Q: The target is the co-chaperonin GroES from Candidatus Zambryskibacteria: MKKIIPIGERVLVRPFTEEDLKSKKASSGIILPDSVSKEKSAQGKVLSVGETKKVKVGDTVVFSKYSYDEIEMDGEELYLIKEENILAIIK

The starting antibody Fv is: VH: QVQLQQPGAELVKPGASVKLSCKASGYTSSFAEFHWVKQRPGHGLEWIGEIILLFGGTNYNEKIQKKATLTADKSSSTAFMQLSSLTSEDSAVYYCARQKGFSYFDVWGAGTTVTVSS VL: DILLTQSPAILSVSPGERVSFSCRASQSRIYFLHWYQQRTNGSPRLLIKYATELQSGIPSRFSGSGSGTDFTLSINSVESEDIANYYCQQGLSRQWTFGSGTKLEIK

In silico complex, binder last:
């Protein structure tokens, strides 16, 4: 089985599903209407890192929906993102 | 349907090391996250760390003295935790748990009771 | 760092009573809080996920509420099998924290 090893300051991210995001907002007491679901950013968990300076395995990150490369591995959809295109780490 | 199998007990001497196993039976995602949790007698639950099964990526609790090294064998769906330089404070039940969704643990092993004889 | 403080440490109630377990987070940014039951000599069992969502297979007498920093687990009619320790838990990014726990006793 092949592994994806991020090169340089790249991270491999498993994006959160829309269902995960709805539950997060319901937990916080905020529920967004479907008409605002066209956000330009997404969230996910960092599964693997290259030589990153700030982002670590296990981080929850926010990134632009237009700043990643999509990769399919073992039937799962993953995102490969340069660290410079990570907008935030959720703490 | 998913079950996590852990050995029941380990007896070790102070200063030694022990390697605990957590074997997942049933379905396992290629990117499953397995967590390790310590519970000393009469105490609560203390998170030790996580490992992502396929890649071996790890994240450890930075607030506690590092005693654990997490590894995984994806071909057997088994996660491992090696505990080193054991003292009596390491005597505890060690659980493995599977992360589901964003941040919760839906499946737990029965735990391994580690006893460090002084 | 996020601390989860559970109060009280011990709840003693009679069978059939309603009980509530409190979990208070030290920071208002907690988005995901989950509740677990641990019976004596048992493993933790997931009861409530995402503060309010009942896990499959858990009796409907259990419920969860709250948001922000204050969260509550409730049992609307306590049964003898509910004797256990109860823990809240959060996981955000690289920080995974369990609450201090509340023990439920039946008088």
């Amino acid at each position: 089985m092949k592994k994806i090893i991020p090169i340089g300051e790249r991270v491999l991210v498993r994006p959160f599903t829309e269902e995960d995001l709805k539950s997060k907002k319901a937990s916080s007491g905020i529920i967004l209407p479907d008409s605002v679901s066209k956000e330009k950013s997404a969230q996910g968990k960092v599964l693997s890192v290259g030589e990153t300076k700030k982002v670590k395995v296990g981080d929850t990150v926010v990134f632009s929906k237009y700043s990643y490369d999509e990769i399919e591995m073992d039937g799962e959809e993953l995102y490969l993102i340069k660290e410079e295109n990570i907008l935030a780490i959720i703490k | 349907q998913v079950q996590l199998q852990q050995p029941g007990a380990e007896l070790v001497k102070p200063g030694a090391s022990v390697k605990l196993s957590c074997k997942a039976s049933g379905y396992t995602s290629s990117f499953a996250e397995f967590h390790w949790v310590k519970q000393r007698p009469g105490h609560g639950l203390e998170w030790i760390g996580e490992i992502i099964l396929l890649f071996g990526g790890t994240n450890y609790n930075e607030k506690i003295q590092k005693k654990a090294t997490l590894t995984a064998d994806k071909s057997s769906s088994t996660a491992f935790m090696q505990l080193s330089s054991l003292t009596s404070e390491d005597s505890a039940v060690y659980y493995c748990a599977r992360q589901k969704g964003f941040s919760y643990f839906d499946v737990w092993g029965a735990g391994t009771t580690v006893t460090v004889s002084s | 760092d996020i601390l989860l403080t559970q109060s009280p440490a011990i709840l003693s109630v009679s069978p059939g009573e309603r009980v509530s377990f409190s979990c208070r987070a030290s920071q208002s940014r907690i988005y995901f809080l989950h509740w677990y039951q641990q019976r004596t000599n048992g493993s933790p069992r997931l009861l409530i996920k995402y503060a309010t969502e009942l896990q499959s297979g858990i009796p409907s007498r259990f419920s969860g509420s709250g948001s922000g920093t204050d969260f509550t687990l409730s049992i609307n009619s306590v049964e003898s099998e509910d004797i256990a320790n109860y823990y809240c838990q959060q996981g955000l990014s690289r920080q995974w924290t369990f609450g201090s726990g509340t023990k439920l006793e039946i008088k």

A: Each effect rests on how a predicted interface scores, so structures and outcomes alike are computed, not measured.

Q: With each chain numbered sequentially, H: and L: marking heavy and light, and target residues unprefixed, what does H:L54V/L:S93T do?

A: Computed binding is about unchanged, so the starting design remains the template. In CDR-H2, valine rests against M1 as leucine does. In CDR-L3, threonine gives up serine's hydrogen bonds to D59 and T60 but makes one to the I90 backbone, while L:R94 gains a salt bridge with D59. The exchanges may roughly cancel.

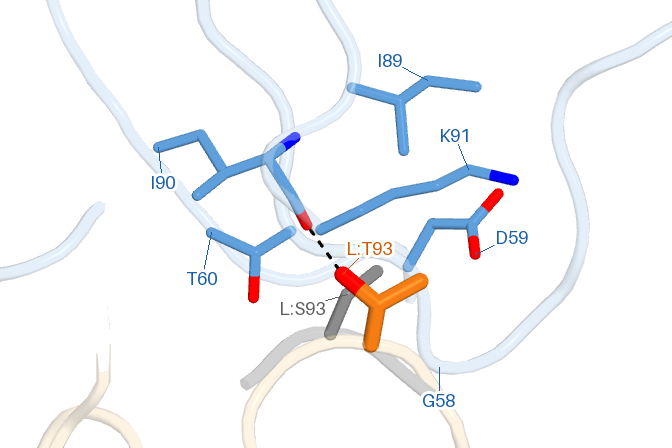
L:S93T near D59, T60 and I90, with the old side chain gray, the new one orange and target residues blue. Here and below, any dashes link polar atoms that lie close in one sampled model; the description keeps to bonds found in a majority of the models.

Q: What about L:F32W/L:R94I?

A: The pair underperforms in silico and is dropped. The larger ring in CDR-L1 lies against F16 instead of K24. L:R94, despite the like charge of nearby K56, packs along K56, G58 and D59 and hydrogen-bonds to the V57 backbone, whereas isoleucine only grazes that stretch. Losing arginine's reach may cost more than relieving the repulsion gains.

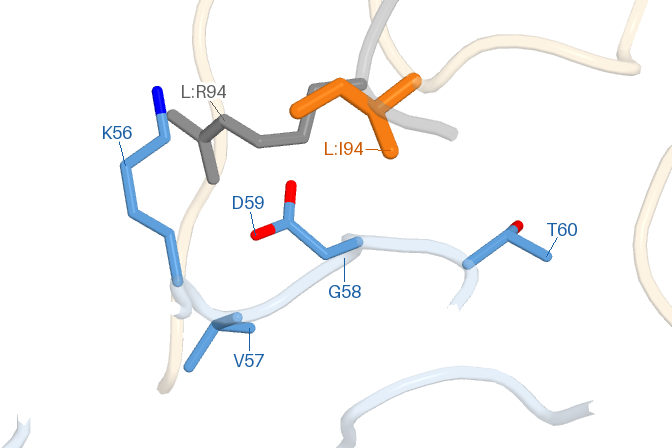
L:R94I beside the target stretch from K56 to T60.

Q: How does H:F55K/L:F32Y fare?

A: It is predicted to bind far worse, with no reliable placement on the target. In the template, H:F55 in CDR-H2 sits against L12, and L:F32 against K24. Putting a charge on a hydrophobic contact is a plausible cause, though tyrosine's added hydroxyl cannot be cleared.

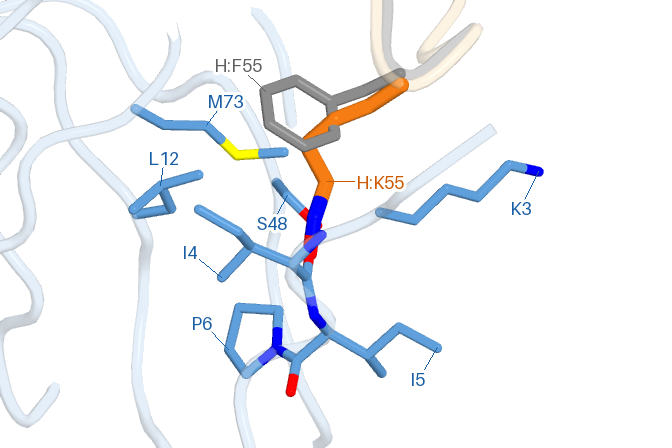
H:F55K near I4, L12 and M73.

Q: And H:N59E/H:G101P?

A: Computed binding goes down sharply, and the complex has no dependable pose. H:N59 in CDR-H2 only brushes V57, and H:G101 in CDR-H3 only brushes R14 and D20, so lost contacts explain little. Proline might force an unsuitable shape on a loop that glycine leaves flexible.

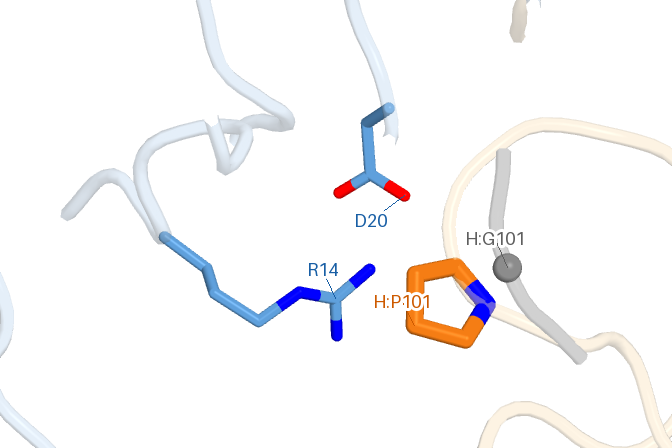
H:G101P near R14 and D20.

Q: What happens with H:G57T/L:I30S?

A: It outperforms the template by a wide margin in silico and takes its place. In CDR-H2, glycine hardly reaches V57, but threonine hydrogen-bonds to the L47 backbone and packs against S48 and V57. Its hydroxyl and methyl seem suited to a spot offering both backbone and nonpolar surface. Light position 30 has no steady contact either way, so threonine is the likelier contributor, though it is not tested alone.

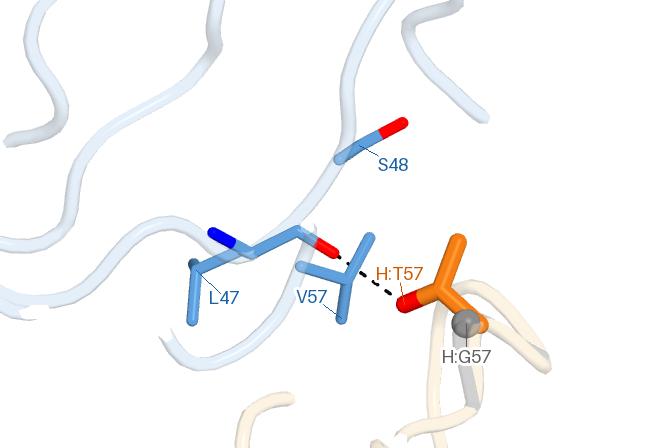
H:G57T beside L47, S48 and V57.

Q: What does L:Y50M/L:L92M give?

A: It is far inferior by the score and is discarded. L:L92 packs against I90 and makes a backbone hydrogen bond to T60, while methionine only skims both. In CDR-L2, position 50 trades a faint contact with D20 for one with S23. The H:E62 salt bridge with K56 also disappears. Flexible methionine may seat CDR-L3 less firmly than branched leucine.

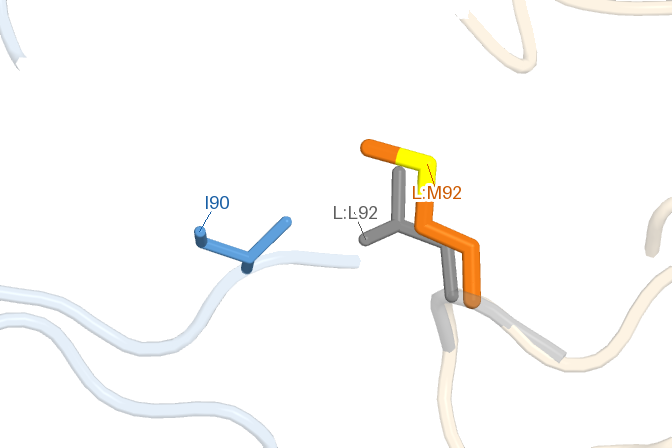
L:L92M beside I90.

Q: How about H:L54R/H:Q99R?

A: This variant is predicted to bind much worse, and no trustworthy pose emerges. H:L54 rests on M1, and H:Q99 in CDR-H3 hydrogen-bonds to K45. Arginine at 99 would bring bulk and positive charge toward K45 and R14, while arginine at 54 replaces a hydrophobic contact. Either could be responsible.

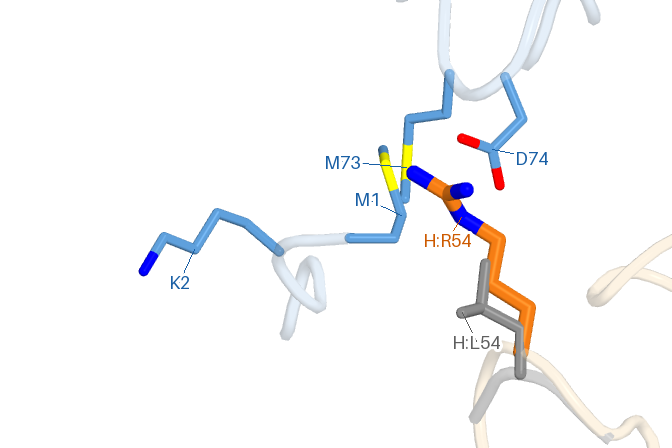
H:L54R, laid onto the template's pose, near M1, M73 and D74.

Q: What comes of H:I52L/L:S93Y?

A: Computed binding falls steeply, leaving the placement uncertain. In the template, H:I52 in CDR-H2 packs against L47, and L:S93 now lies against K91. Leucine moves the side chain's branch point outward and tyrosine adds a large ring, so either might fit poorly.

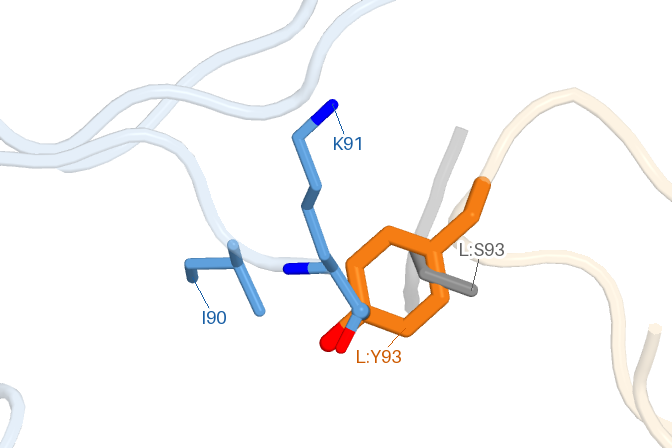
L:S93Y near I90 and K91.

Q: And H:Q99E/L:S93I?

A: It underperforms badly in silico, so the template stays. Glutamate replaces the hydrogen bond to K45 with salt bridges to both R14 and K45, which looks favorable, and isoleucine keeps the K91 contact. Elsewhere, H:T57 leaves S48 and H:E62 loses its salt bridge with K56. The contacts do not clearly explain so large a drop.

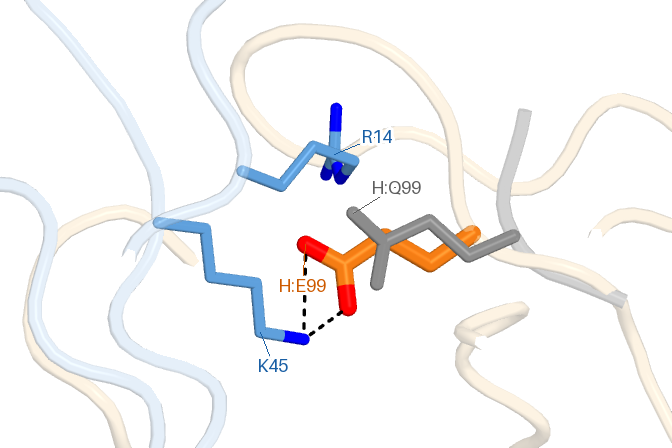
H:Q99E beside R14 and K45.

Q: What does H:F31I/H:L54V do?

A: It is superior by the score and becomes the template. In CDR-H1, isoleucine keeps phenylalanine's packing on M73, E76 and L78, loses L47 and makes a backbone hydrogen bond to R14. H:V54 touches M73 as well as M1, and H:S30 gains a backbone hydrogen bond to D74. Smaller side chains may let both loops settle closer, although the credit cannot be divided.

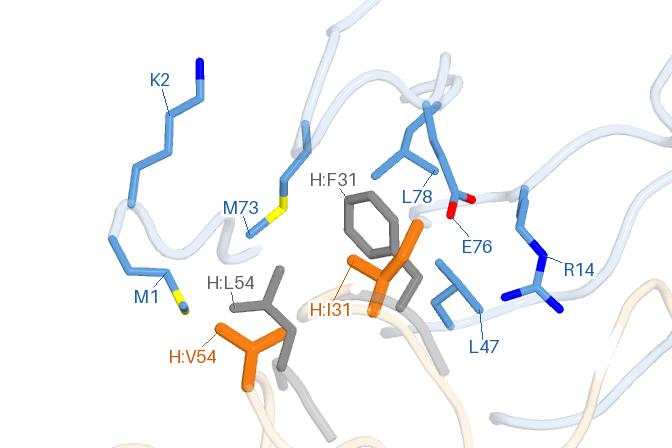
H:F31I/H:L54V among M1, R14, L47, M73, E76 and L78.

Q: How does H:Q99E/L:E53T compare?

A: The score is essentially level, and neither substitution is kept. H:E99 again pairs with R14 and K45, but H:E33 loses its own salt bridge to K45, so the acids may partly compete. Threonine in CDR-L2 just grazes S23, where glutamate has no steady contact, and L:Y50 loses a hydrogen bond to D20. This result casts suspicion on L:S93I for the earlier drop, though the templates differ.

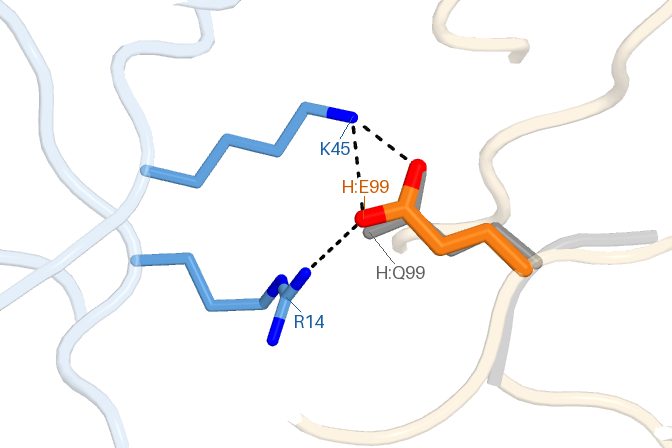
H:Q99E with R14 and K45.

Q: What about H:I52D/H:F55D?

A: Computed binding goes down drastically, with no credible pose. H:I52 covers L47, and H:F55 now spans K3, I4, L12, L47 and M73. Two short, charged side chains probably cannot cover this largely hydrophobic patch and would be costly to bury there.

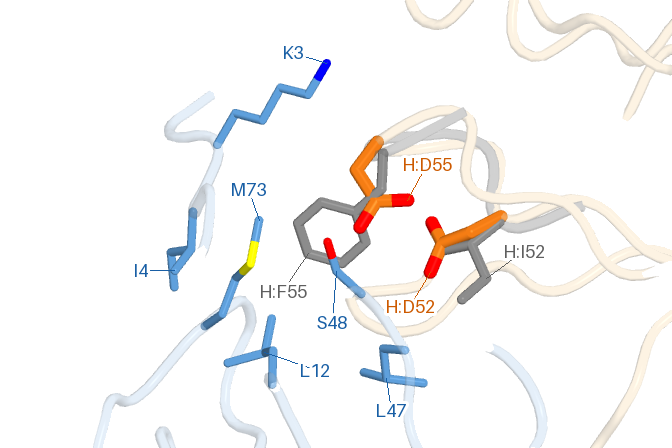
H:I52D/H:F55D, laid onto the template's pose, near I4, L12, L47 and M73.

Q: What follows from H:T58I/L:L92V?

A: It is predicted to bind worse and is set aside. In CDR-H2, position 58 loses its faint contact with V57, and neighboring H:T57 comes off S48. L:V92 packs against T60, I90 and K91 but lacks leucine's backbone hydrogen bond to T60, as methionine does. H:N59 and L:S93 gain hydrogen bonds, so the contacts give no clean explanation.

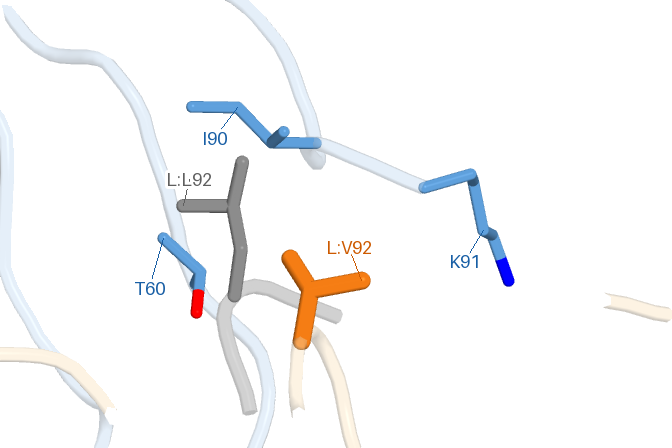
L:L92V beside T60, I90 and K91.

Q: And H:I31V/L:S30L?

A: Computed binding holds about steady, and the template is retained. Valine keeps the R14 backbone bond and the E76 contact but no longer reaches M73 or L78. Leucine in CDR-L1 finds the target's I30 and I31, where serine has no lasting contact. A hydrophobic gain on one chain may offset a loss on the other.

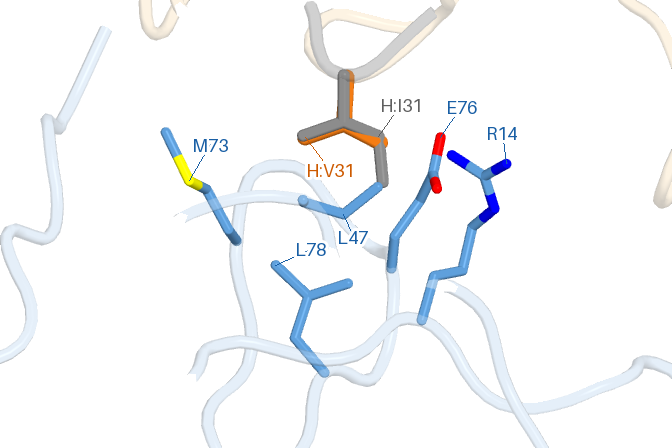
H:I31V near R14, M73, E76 and L78.

Q: How does H:I52V/H:Q99E fare?

A: It outperforms the template in silico and replaces it. Valine preserves the L47 packing with a smaller side chain, and H:E99 bridges to R14 and K45. This time H:E33 keeps its K45 salt bridge and also packs on L47. Valine may leave room for the acids to settle together. Since H:Q99E accompanies a loss, a tie and a gain, any benefit appears to depend on context.

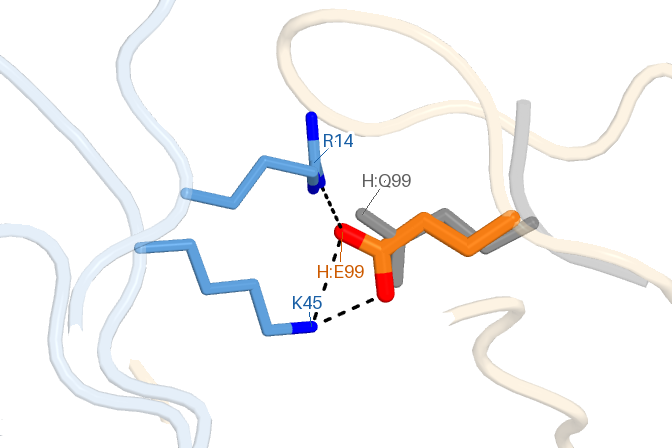
H:Q99E next to R14 and K45.

Q: What does L:Y31I/L:S93T do?

A: It makes no real difference to the score and is not adopted. Isoleucine in CDR-L1 just brushes K24, where tyrosine by now has no steady contact. Threonine keeps serine's packing on K91, although L:R94 loses its salt bridge with D59. Both positions seem to tolerate these substitutions.

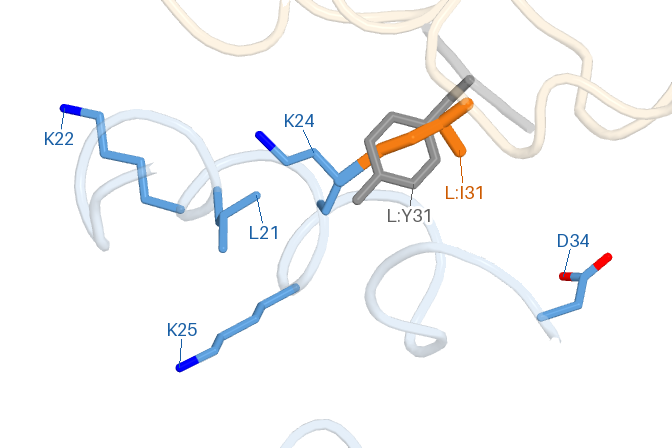
L:Y31I near L21, K22, K24 and K25.

Q: Which design is best overall?

A: The template carrying H:F31I/H:I52V/H:L54V/H:G57T/H:Q99E/L:I30S, which has a confidently modelled interface and is predicted to bind far better than the start: VH: QVQLQQPGAELVKPGASVKLSCKASGYTSSIAEFHWVKQRPGHGLEWIGEIVLVFGTTNYNEKIQKKATLTADKSSSTAFMQLSSLTSEDSAVYYCAREKGFSYFDVWGAGTTVTVSS VL: DILLTQSPAILSVSPGERVSFSCRASQSRSYFLHWYQQRTNGSPRLLIKYATELQSGIPSRFSGSGSGTDFTLSINSVESEDIANYYCQQGLSRQWTFGSGTKLEIK

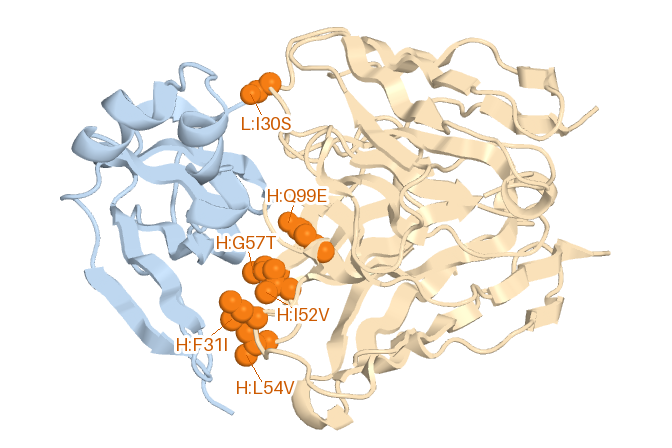
The whole final complex, with the target pale blue, the binder pale orange and side chains that differ from the start as orange spheres.

Q: What does this target want from a binder?

A: The predictions favor hydrophobic cover for the patch formed by I4, L12, L47, M73 and L78, supplied by the H:F55 ring and the compact H:I31, H:V52 and H:V54. At its edge they favor a small hydrogen-bonding residue, H:T57, against the L47 backbone. R14 and K45 suit acids: H:E33 and H:E99 pair with both, and H:E50 with K45. H:S29 and H:S30 offer hydroxyls to E76 and D74, and H:F102 covers F16 and L21.

On the light chain, they favor leucine at 92 against I90, serine or threonine at 93, and the long arginine at 94 along K56 to D59. Light positions 30, 31 and 53 appear more permissive.

Because substitutions come in pairs, individual blame remains an inference. Still, the predictions argue against charges at heavy positions 52, 54 and 55, a positive residue facing R14 and K45, proline at heavy 101, and bulky side chains at light 93.